Mutations at the interface of a nanobody and a LytTR family regulator

The starting design was a 113-residue nanobody (VHH) modelled against a LytTR family transcriptional regulator from Lacihabitans, or possibly one domain of it.

Target sequence: MALKNLHIIRNIELDPEDILMFESDVNYSLIWLQNGRKLTVAKTLKQISEIVKDAPFVRVNRQVMLNAFHVKCLGDNTNKQTVELNNGVKITFSRRRAADAQNYIQKYLIN

Starting design: EVQLVESGGGVVQPGGSLRLSCVASRITEDLEYMAWYRQTPGNQRDWLATISRRGTTKYADSVKGRFTVSRDNAKNTVYLQMNSLRPEDTALYYCRDVGKDYWGQGTLVTVSS

Predicted starting complex, target first:
């Protein structure tokens, strides 16, 4: 069994474990890396989802597809439809996606 | 469809060690995130440890420092090294392919004097 890199940007291979999330930004998507770098790609989240289908990415709203392995915790009392990533960024689930996305994420939480 | 088979369970005295193995067969894709759980009668399965494809590990507080998860990708095998075993570690131990939600049949560990 070998590590499987992703080809999201032409001529660049990425390890899916190095990616925190993908964020849609008008005409492109941002790739947020664990090391704090952000890369830009001219692909939609839908196009990216096909490339990353074997890694634990989940769409949580219209703008964000996050890596479930890098989730720190789900929501708090005042904002029950949120998820916090290991870098401290908080993302709000869309109402439509919340139940399925939370169930997916729970499989990877250490708690 | 992936088939997971655990082995290495047995009877051991308190303070002893065991190494469990989880062998995957019928693989059509790389193993991704693999995890170990245990279950006592009448209770839900408790998460113990997870290991990513490249070997990044996470542990439950109850076993951190005593248990070590590892993998041998060439053999499609995941291991759980259990040290300093206690009677409360007595359980049926399962491996899981987290993303595909496949479970093995379990291997029994009994810690008693």
């Amino acid at each position: 069994m070998a590590l499987k890199n992703l080809h999201i940007i032409r001529n660049i291979e990425l390890d899916p474990e190095d990616i925190l999330m993908f964020e849609s930004d008008v005409n492109y998507s941002l790739i947020w890396l664990q090391n704090g770098r952000k890369l830009t790609v001219a692909k939609t989240l839908k196009q990216i989802s096909e490339i990353v289908k074997d890694a634990p990415f989940v769409r949580v709203n219209r703008q964000v597809m996050l890596n479930a392995f890098h989730v720190k915790c789900l929501g708090d009392n005042t904002n029950k439809q949120t998820v916090e990533l290991n870098n401290g960024v908080k993302i709000t689930f869309s109402r439509r996606r919340a139940a399925d996305a939370q169930n997916y994420i729970q499989k990877y939480l250490i708690n | 469809e992936v088939q997971l088979v655990e082995s290495g369970g047995g009877v051991v005295q308190p303070g002893g060690s065991l190494r469990l193995s989880c062998v995957a067969s019928r693989i059509t894709e790389d193993l991704e995130y693999m995890a170990w759980y245990r279950q006592t009668p009448g209770n839900q399965r408790d998460w113990l440890a997870t290991i990513s494809r490249r070997g990044t590990t996470k542990y439950a507080d109850s076993v951190k420092g005593r248990f070590t998860v590892s993998r041998d990708n060439a053999k499609n095998t995941v291991y759980l090294q259990m040290n300093s075993l206690r009677p409360e570690d007595t359980a049926l131990y399962y491996c899981r392919d987290v993303g595909k939600d496949y479970w093995g049949q379990g291997t029994l560990v009994t810690v008693s004097s």

All structures and binding effects described here were predicted by computation, not measured. Numbering runs sequentially along each chain and follows no antibody scheme. Every mutation was in the binder.

The binder's CDR2 loop faced an acidic patch formed by target D15, E17 and D18, and also surrounded target F69. Binder Y33 in CDR1 lay against target P56, F69 and Y108, V98 in CDR3 rested on target K107 and Y108, and framework W47 met target I110.

1. The first design changed T to F at position 50, where the threonine had only grazed target F69. The mutation was predicted to be tolerated, and the starting design remained the working design. The new ring reached target Y108, but that contact brought no evident gain.

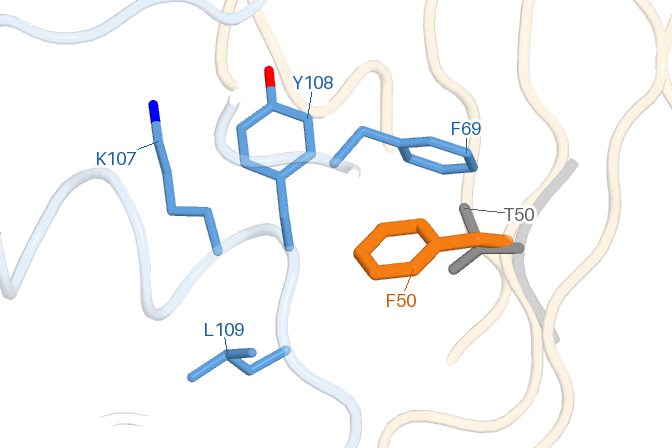
T to F at position 50 near target F69 and Y108, with the old side chain gray, the new one orange and target residues blue. The close-ups each come from a single predicted structure, whose polar contacts are dashed; the discussion ignores those that don't recur across predictions.

2. Y to W at position 33 was paired with G to V at position 99. The tyrosine had lain on target P56, F69 and Y108, while the glycine had skimmed target K107 and Y108. Predicted binding was much weaker. No reliable pose emerged, so the contacts offered no explanation and neither mutation could be singled out.

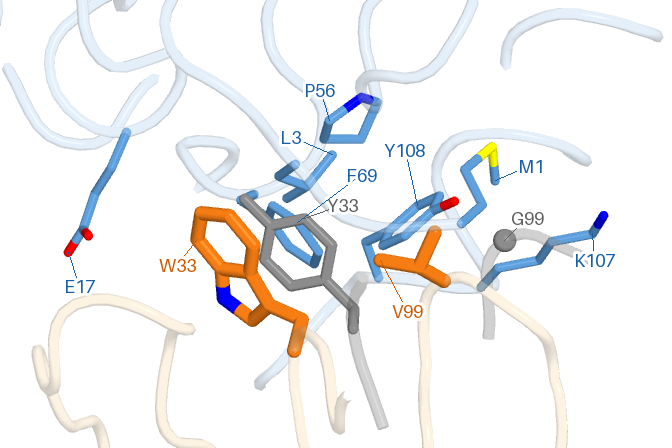
Y to W at position 33 and G to V at position 99, with target P56, F69, K107 and Y108.

3. T to S at position 56 altered a residue that hydrogen-bonded to target E17 and touched target F69. It was predicted to be damaging. The complex could not be placed with confidence, but serine keeps the hydroxyl, so the missing methyl group may have supplied packing or oriented the hydrogen bond.

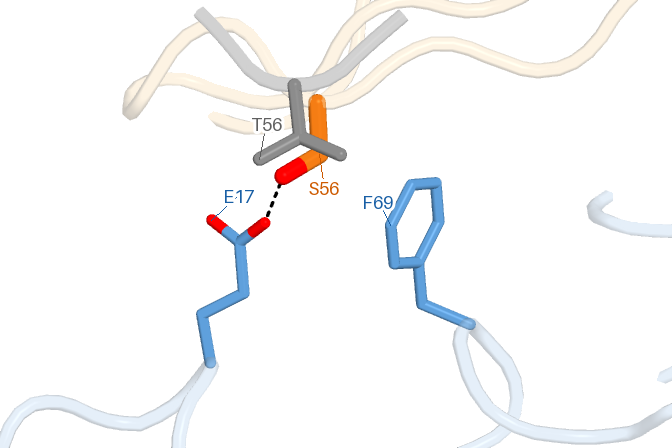
T to S at position 56, beside target E17 and F69.

4. R to K at position 54 replaced an arginine that touched target L3 and formed salt bridges with target D15, E17 and D18. Predicted binding was weaker, and the pose was uncertain. Lysine preserves the charge, which suggested that arginine's broad guanidinium group was better at engaging several carboxylates together.

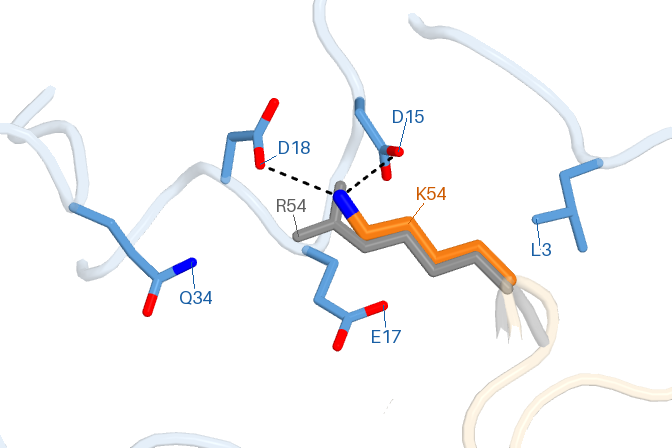
R to K at position 54, with target D15, E17 and D18.

5. K to L at position 58 exchanged a side chain that lay along target F69 and I110 and hydrogen-bonded to the F69 backbone. The mutation was predicted to be severely damaging. No dependable pose was found, though leucine's inability to donate that bond was a plausible cause.

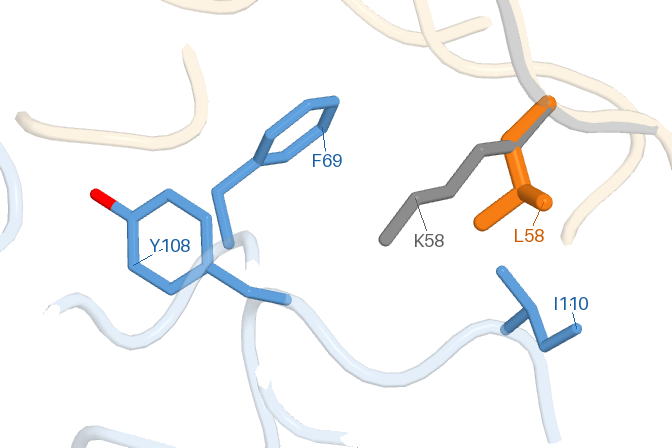
K to L at position 58, overlaid on the earlier pose beside target F69, Y108 and I110.

6. Y to W at position 33 was combined with V to L at position 98. The tyrosine had contacted target P56, F69 and Y108, and the valine target K107 and Y108. Predicted binding was essentially unchanged, and the pair was not kept. In a shifted pose, binder W33 traded target Y108 for E17, while the backbone of binder L98 hydrogen-bonded to target K107. Gains and losses may have cancelled.

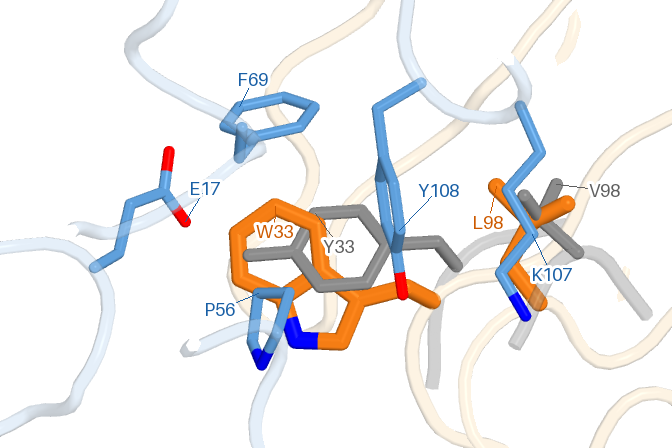
Y to W at position 33 and V to L at position 98, with target E17, P56, F69, K107 and Y108.

7. D to Y at position 30 changed a CDR1 residue in faint contact with target M1, A2 and K4. It was predicted to be tolerated but was not adopted. The tyrosine found no lasting partner, consistent with a position at the rim of the interface.

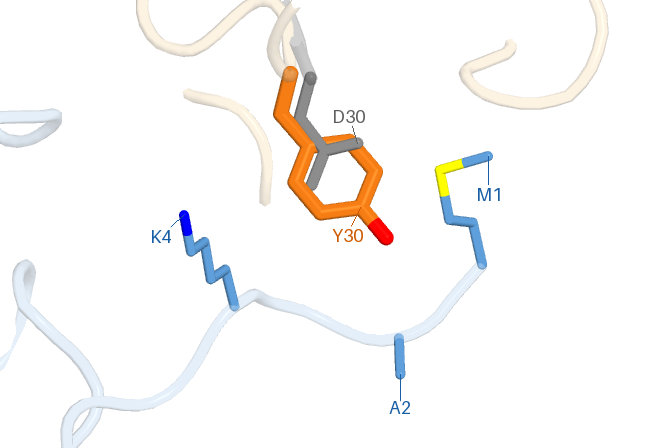
D to Y at position 30, near target M1, A2 and K4.

8. V to Q at position 98 replaced the valine resting on target K107 and Y108. Predicted binding was far weaker, with no trustworthy pose. A polar amide probably suited this packing site less well than a hydrocarbon side chain.

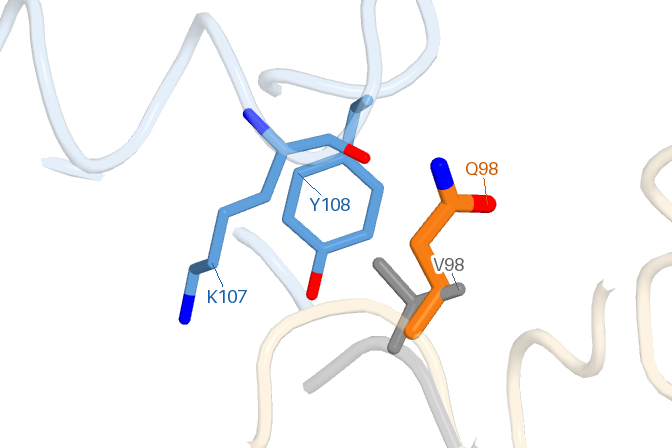
V to Q at position 98, overlaid on the earlier pose beside target K107 and Y108.

9. V to P at position 98 altered the same contact with target K107 and Y108. This was predicted to be damaging. The new contacts could not be established, but proline may have restricted the shape of CDR3.

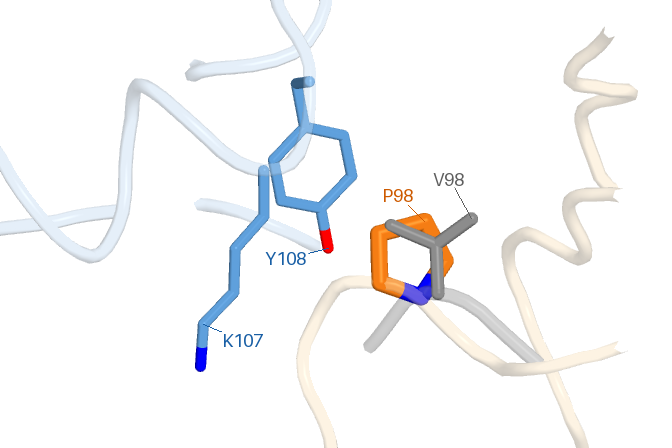
V to P at position 98, with target K107 and Y108.

10. V to L at position 98 came with G to N at position 99. Both old residues had faced target K107 and Y108, the glycine only loosely. Predicted binding was stronger, and this became the working design. Binder L98 lay against target Y108 and made a backbone hydrogen bond to target K107. Binder N99 hydrogen-bonded to target Y104 and the backbone of target D54, and through its own backbone to target Y108. Elsewhere, target K4 gained a salt bridge with binder D30 but came near the like charge of binder R53. The new CDR3 bonds probably anchored the loop, although neither mutation was tested alone.

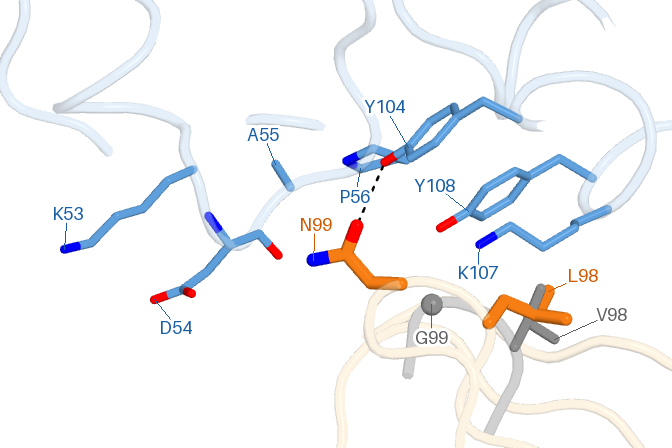
V to L at position 98 and G to N at position 99, with target D54, Y104, K107 and Y108.

11. E to S at position 32 replaced a glutamate that only brushed target K4 and D54. The mutation was predicted to be advantageous and joined the working design. Serine made no persistent contact, so the gain may have come from removing a negative charge near target D54.

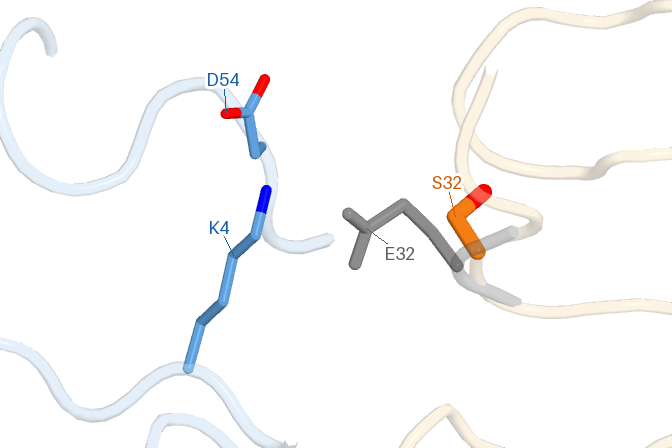
E to S at position 32, near target K4 and D54.

12. R to L at position 53 accompanied R to H at position 54. Binder R53 had by now only light contact with target M1, L3 and K4, whereas binder R54 still bridged the acidic patch. Predicted binding was much weaker. The leucine made little contact, and the histidine hydrogen-bonded to target D15 and E17 without forming salt bridges. Lost charge pairing was the likely cause, though the mutations were not separated.

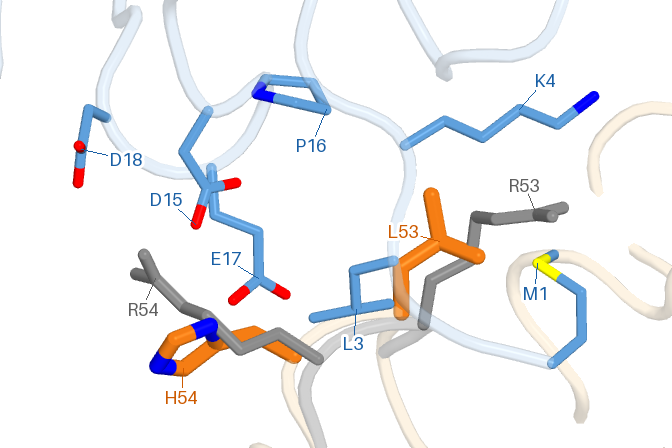
R to L at position 53 and R to H at position 54, with target L3, D15, E17 and D18.

13. This design combined T to S at position 28, R to K at position 54, N to V at position 99 and K to R at position 100. Binder R54 had engaged the acidic patch and binder N99 target D54 and Y108, while the others had no stable partners. The set was predicted to be damaging. Binder V99 settled against target D54, A55 and P56, and binder R100 formed a salt bridge with target D54. However, binder K54 lacked the salt bridge to target E17, a likely cost given design 4.

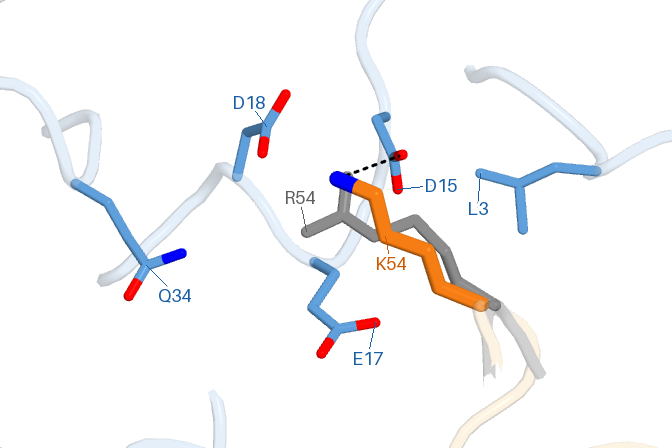
R to K at position 54, with target L3, D15, E17 and D18.

14. D to S at position 30 was made with R to K at position 54, L to P at position 98 and N to V at position 99. On the target, the old residues had respectively contacted M1, the acidic patch, K107 and Y108, and D54 and Y108. Predicted binding was far weaker. The proline kept the leucine's contacts and the valine sat as in design 13, but the salt bridge to target E17 disappeared and binder Y33 lost target Y108. The lysine and proline, each unfavorable alone in earlier predictions, may both have contributed.

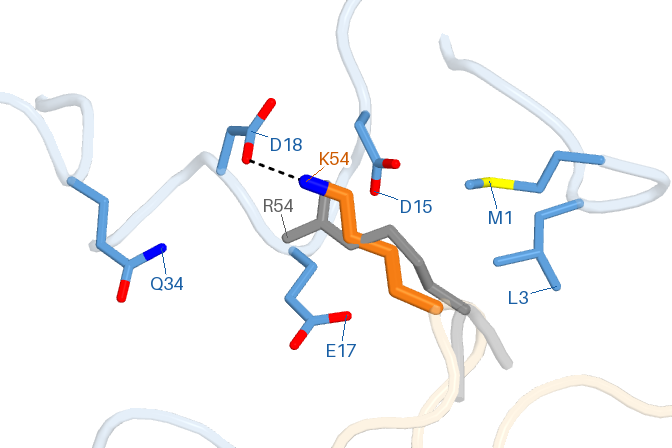
R to K at position 54, with target M1, D15, E17 and D18.

15. R to L at position 54 replaced the partner of target D15, E17 and D18. The mutation was predicted to be highly damaging, and no pose could be assigned reliably. A nonpolar side chain presumably left the clustered carboxylates without their countercharge.

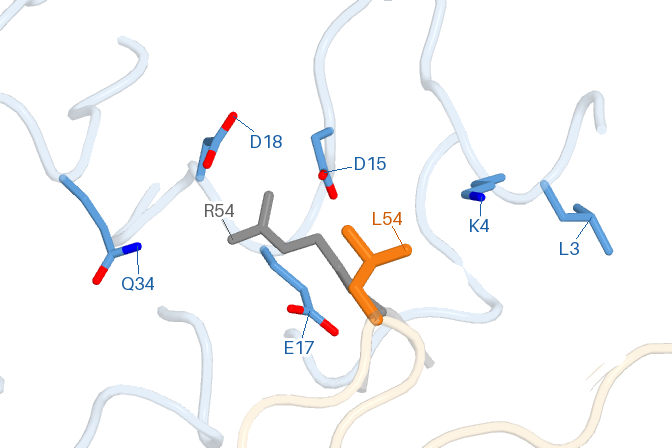
R to L at position 54, beside target D15, E17 and D18.

16. This design introduced D to F at position 30, K to G at position 58, Y to W at position 59 and L to F at position 98. The old residues' target partners were, in order, M1, F69 and I110, I110 (marginally), and K107 and Y108. Predicted binding was much weaker. The pose was unresolved, although design 5 made the loss of binder K58 a reasonable suspect.

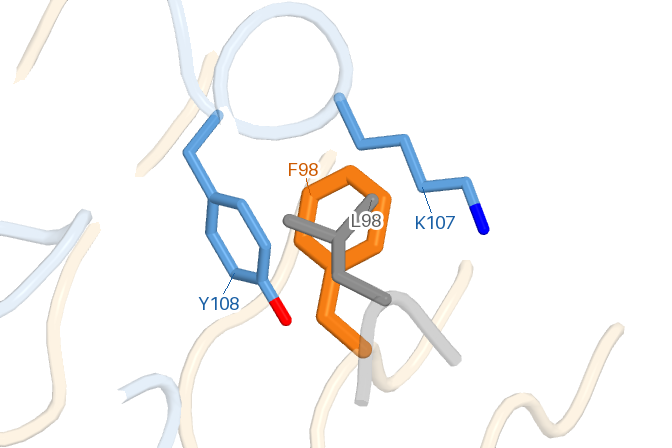
L to F at position 98, with target K107 and Y108.

17. T to S at position 28 and D to S at position 30 were combined with Y to W at position 33 and N to V at position 99. Binder T28 had no regular partner, and binder D30 had touched target M1. The tyrosine had lain on target P56, F69 and Y108, and the asparagine had bonded to target D54 and Y108. The combination was predicted to be advantageous and became the working design. Binder W33 kept the tyrosine's partners and added target P16 and A55. Binder V99 covered target D54, A55 and P56 and retained the backbone bond to target Y108, while the serines made little or no contact. Broader nonpolar packing probably helped, but W33 and V99 had also appeared together in design 2, so any benefit apparently depended on the surrounding binder residues.

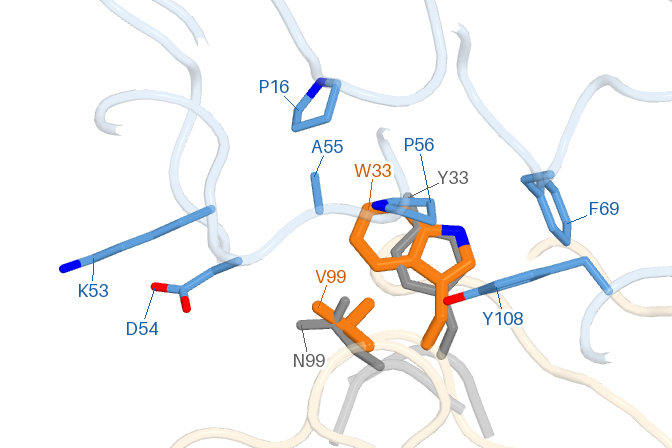
Y to W at position 33 and N to V at position 99, with target P16, D54, A55, P56, F69 and Y108.

18. W to Y at position 33 was combined with R to S at position 53, R to K at position 54 and K to R at position 100. The tryptophan had covered the surface around target P56, and binder R53 had touched target L3 and bonded to the backbone of target D54. Binder R54 had bridged the acidic patch, and binder K100 had grazed target D54. Predicted binding was far weaker. The tyrosine did not reach target P16 or A55, binder S53 and R100 made only slight contact, and binder K54 kept a salt bridge only to target D15. These losses probably added up.

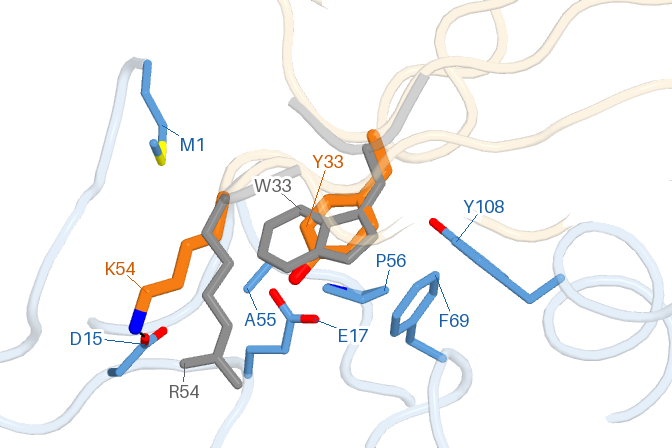
W to Y at position 33 and R to K at position 54, with target D15, E17, P56, F69 and Y108.

Design 17 was the best overall, carrying S28, S30, S32, W33, L98 and V99 in place of the starting residues. Its predicted binding was far stronger than that of the starting design, and its interface was modelled with moderate confidence.

Final design: EVQLVESGGGVVQPGGSLRLSCVASRISESLSWMAWYRQTPGNQRDWLATISRRGTTKYADSVKGRFTVSRDNAKNTVYLQMNSLRPEDTALYYCRDLVKDYWGQGTLVTVSS

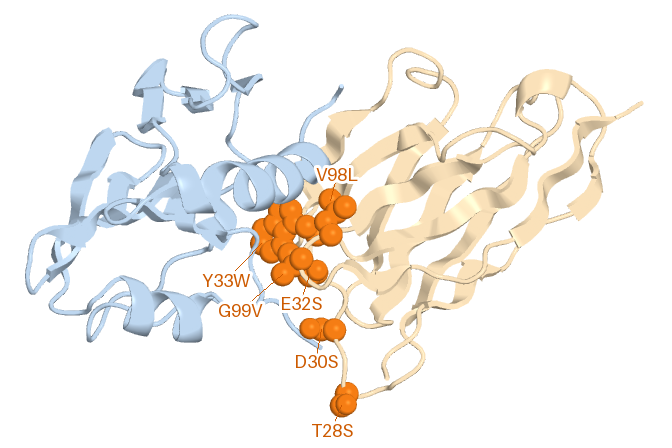
The final complex, with the target pale blue, the binder pale orange and side chains that differ from the start as orange spheres.

The predictions favored a binder that met the target's acidic patch with a polar, positively charged CDR2. This meant arginine at position 54 for target D15, E17 and D18, serine at 52 and threonine at 56 for hydrogen bonds to target E17, and lysine at 58 for the backbone of target F69. On the surface formed by target A55, P56, F69 and Y108, they favored tryptophan at 33, leucine at 98 and valine at 99, in combination and alongside serines at 28, 30 and 32. Binder W47, never varied, covered target I110. The predictions argued against replacing binder R54, even with lysine, against serine at 56 or leucine at 58, and against glutamine or proline at 98. An aromatic ring added alone at position 30 or 50 brought no predicted benefit.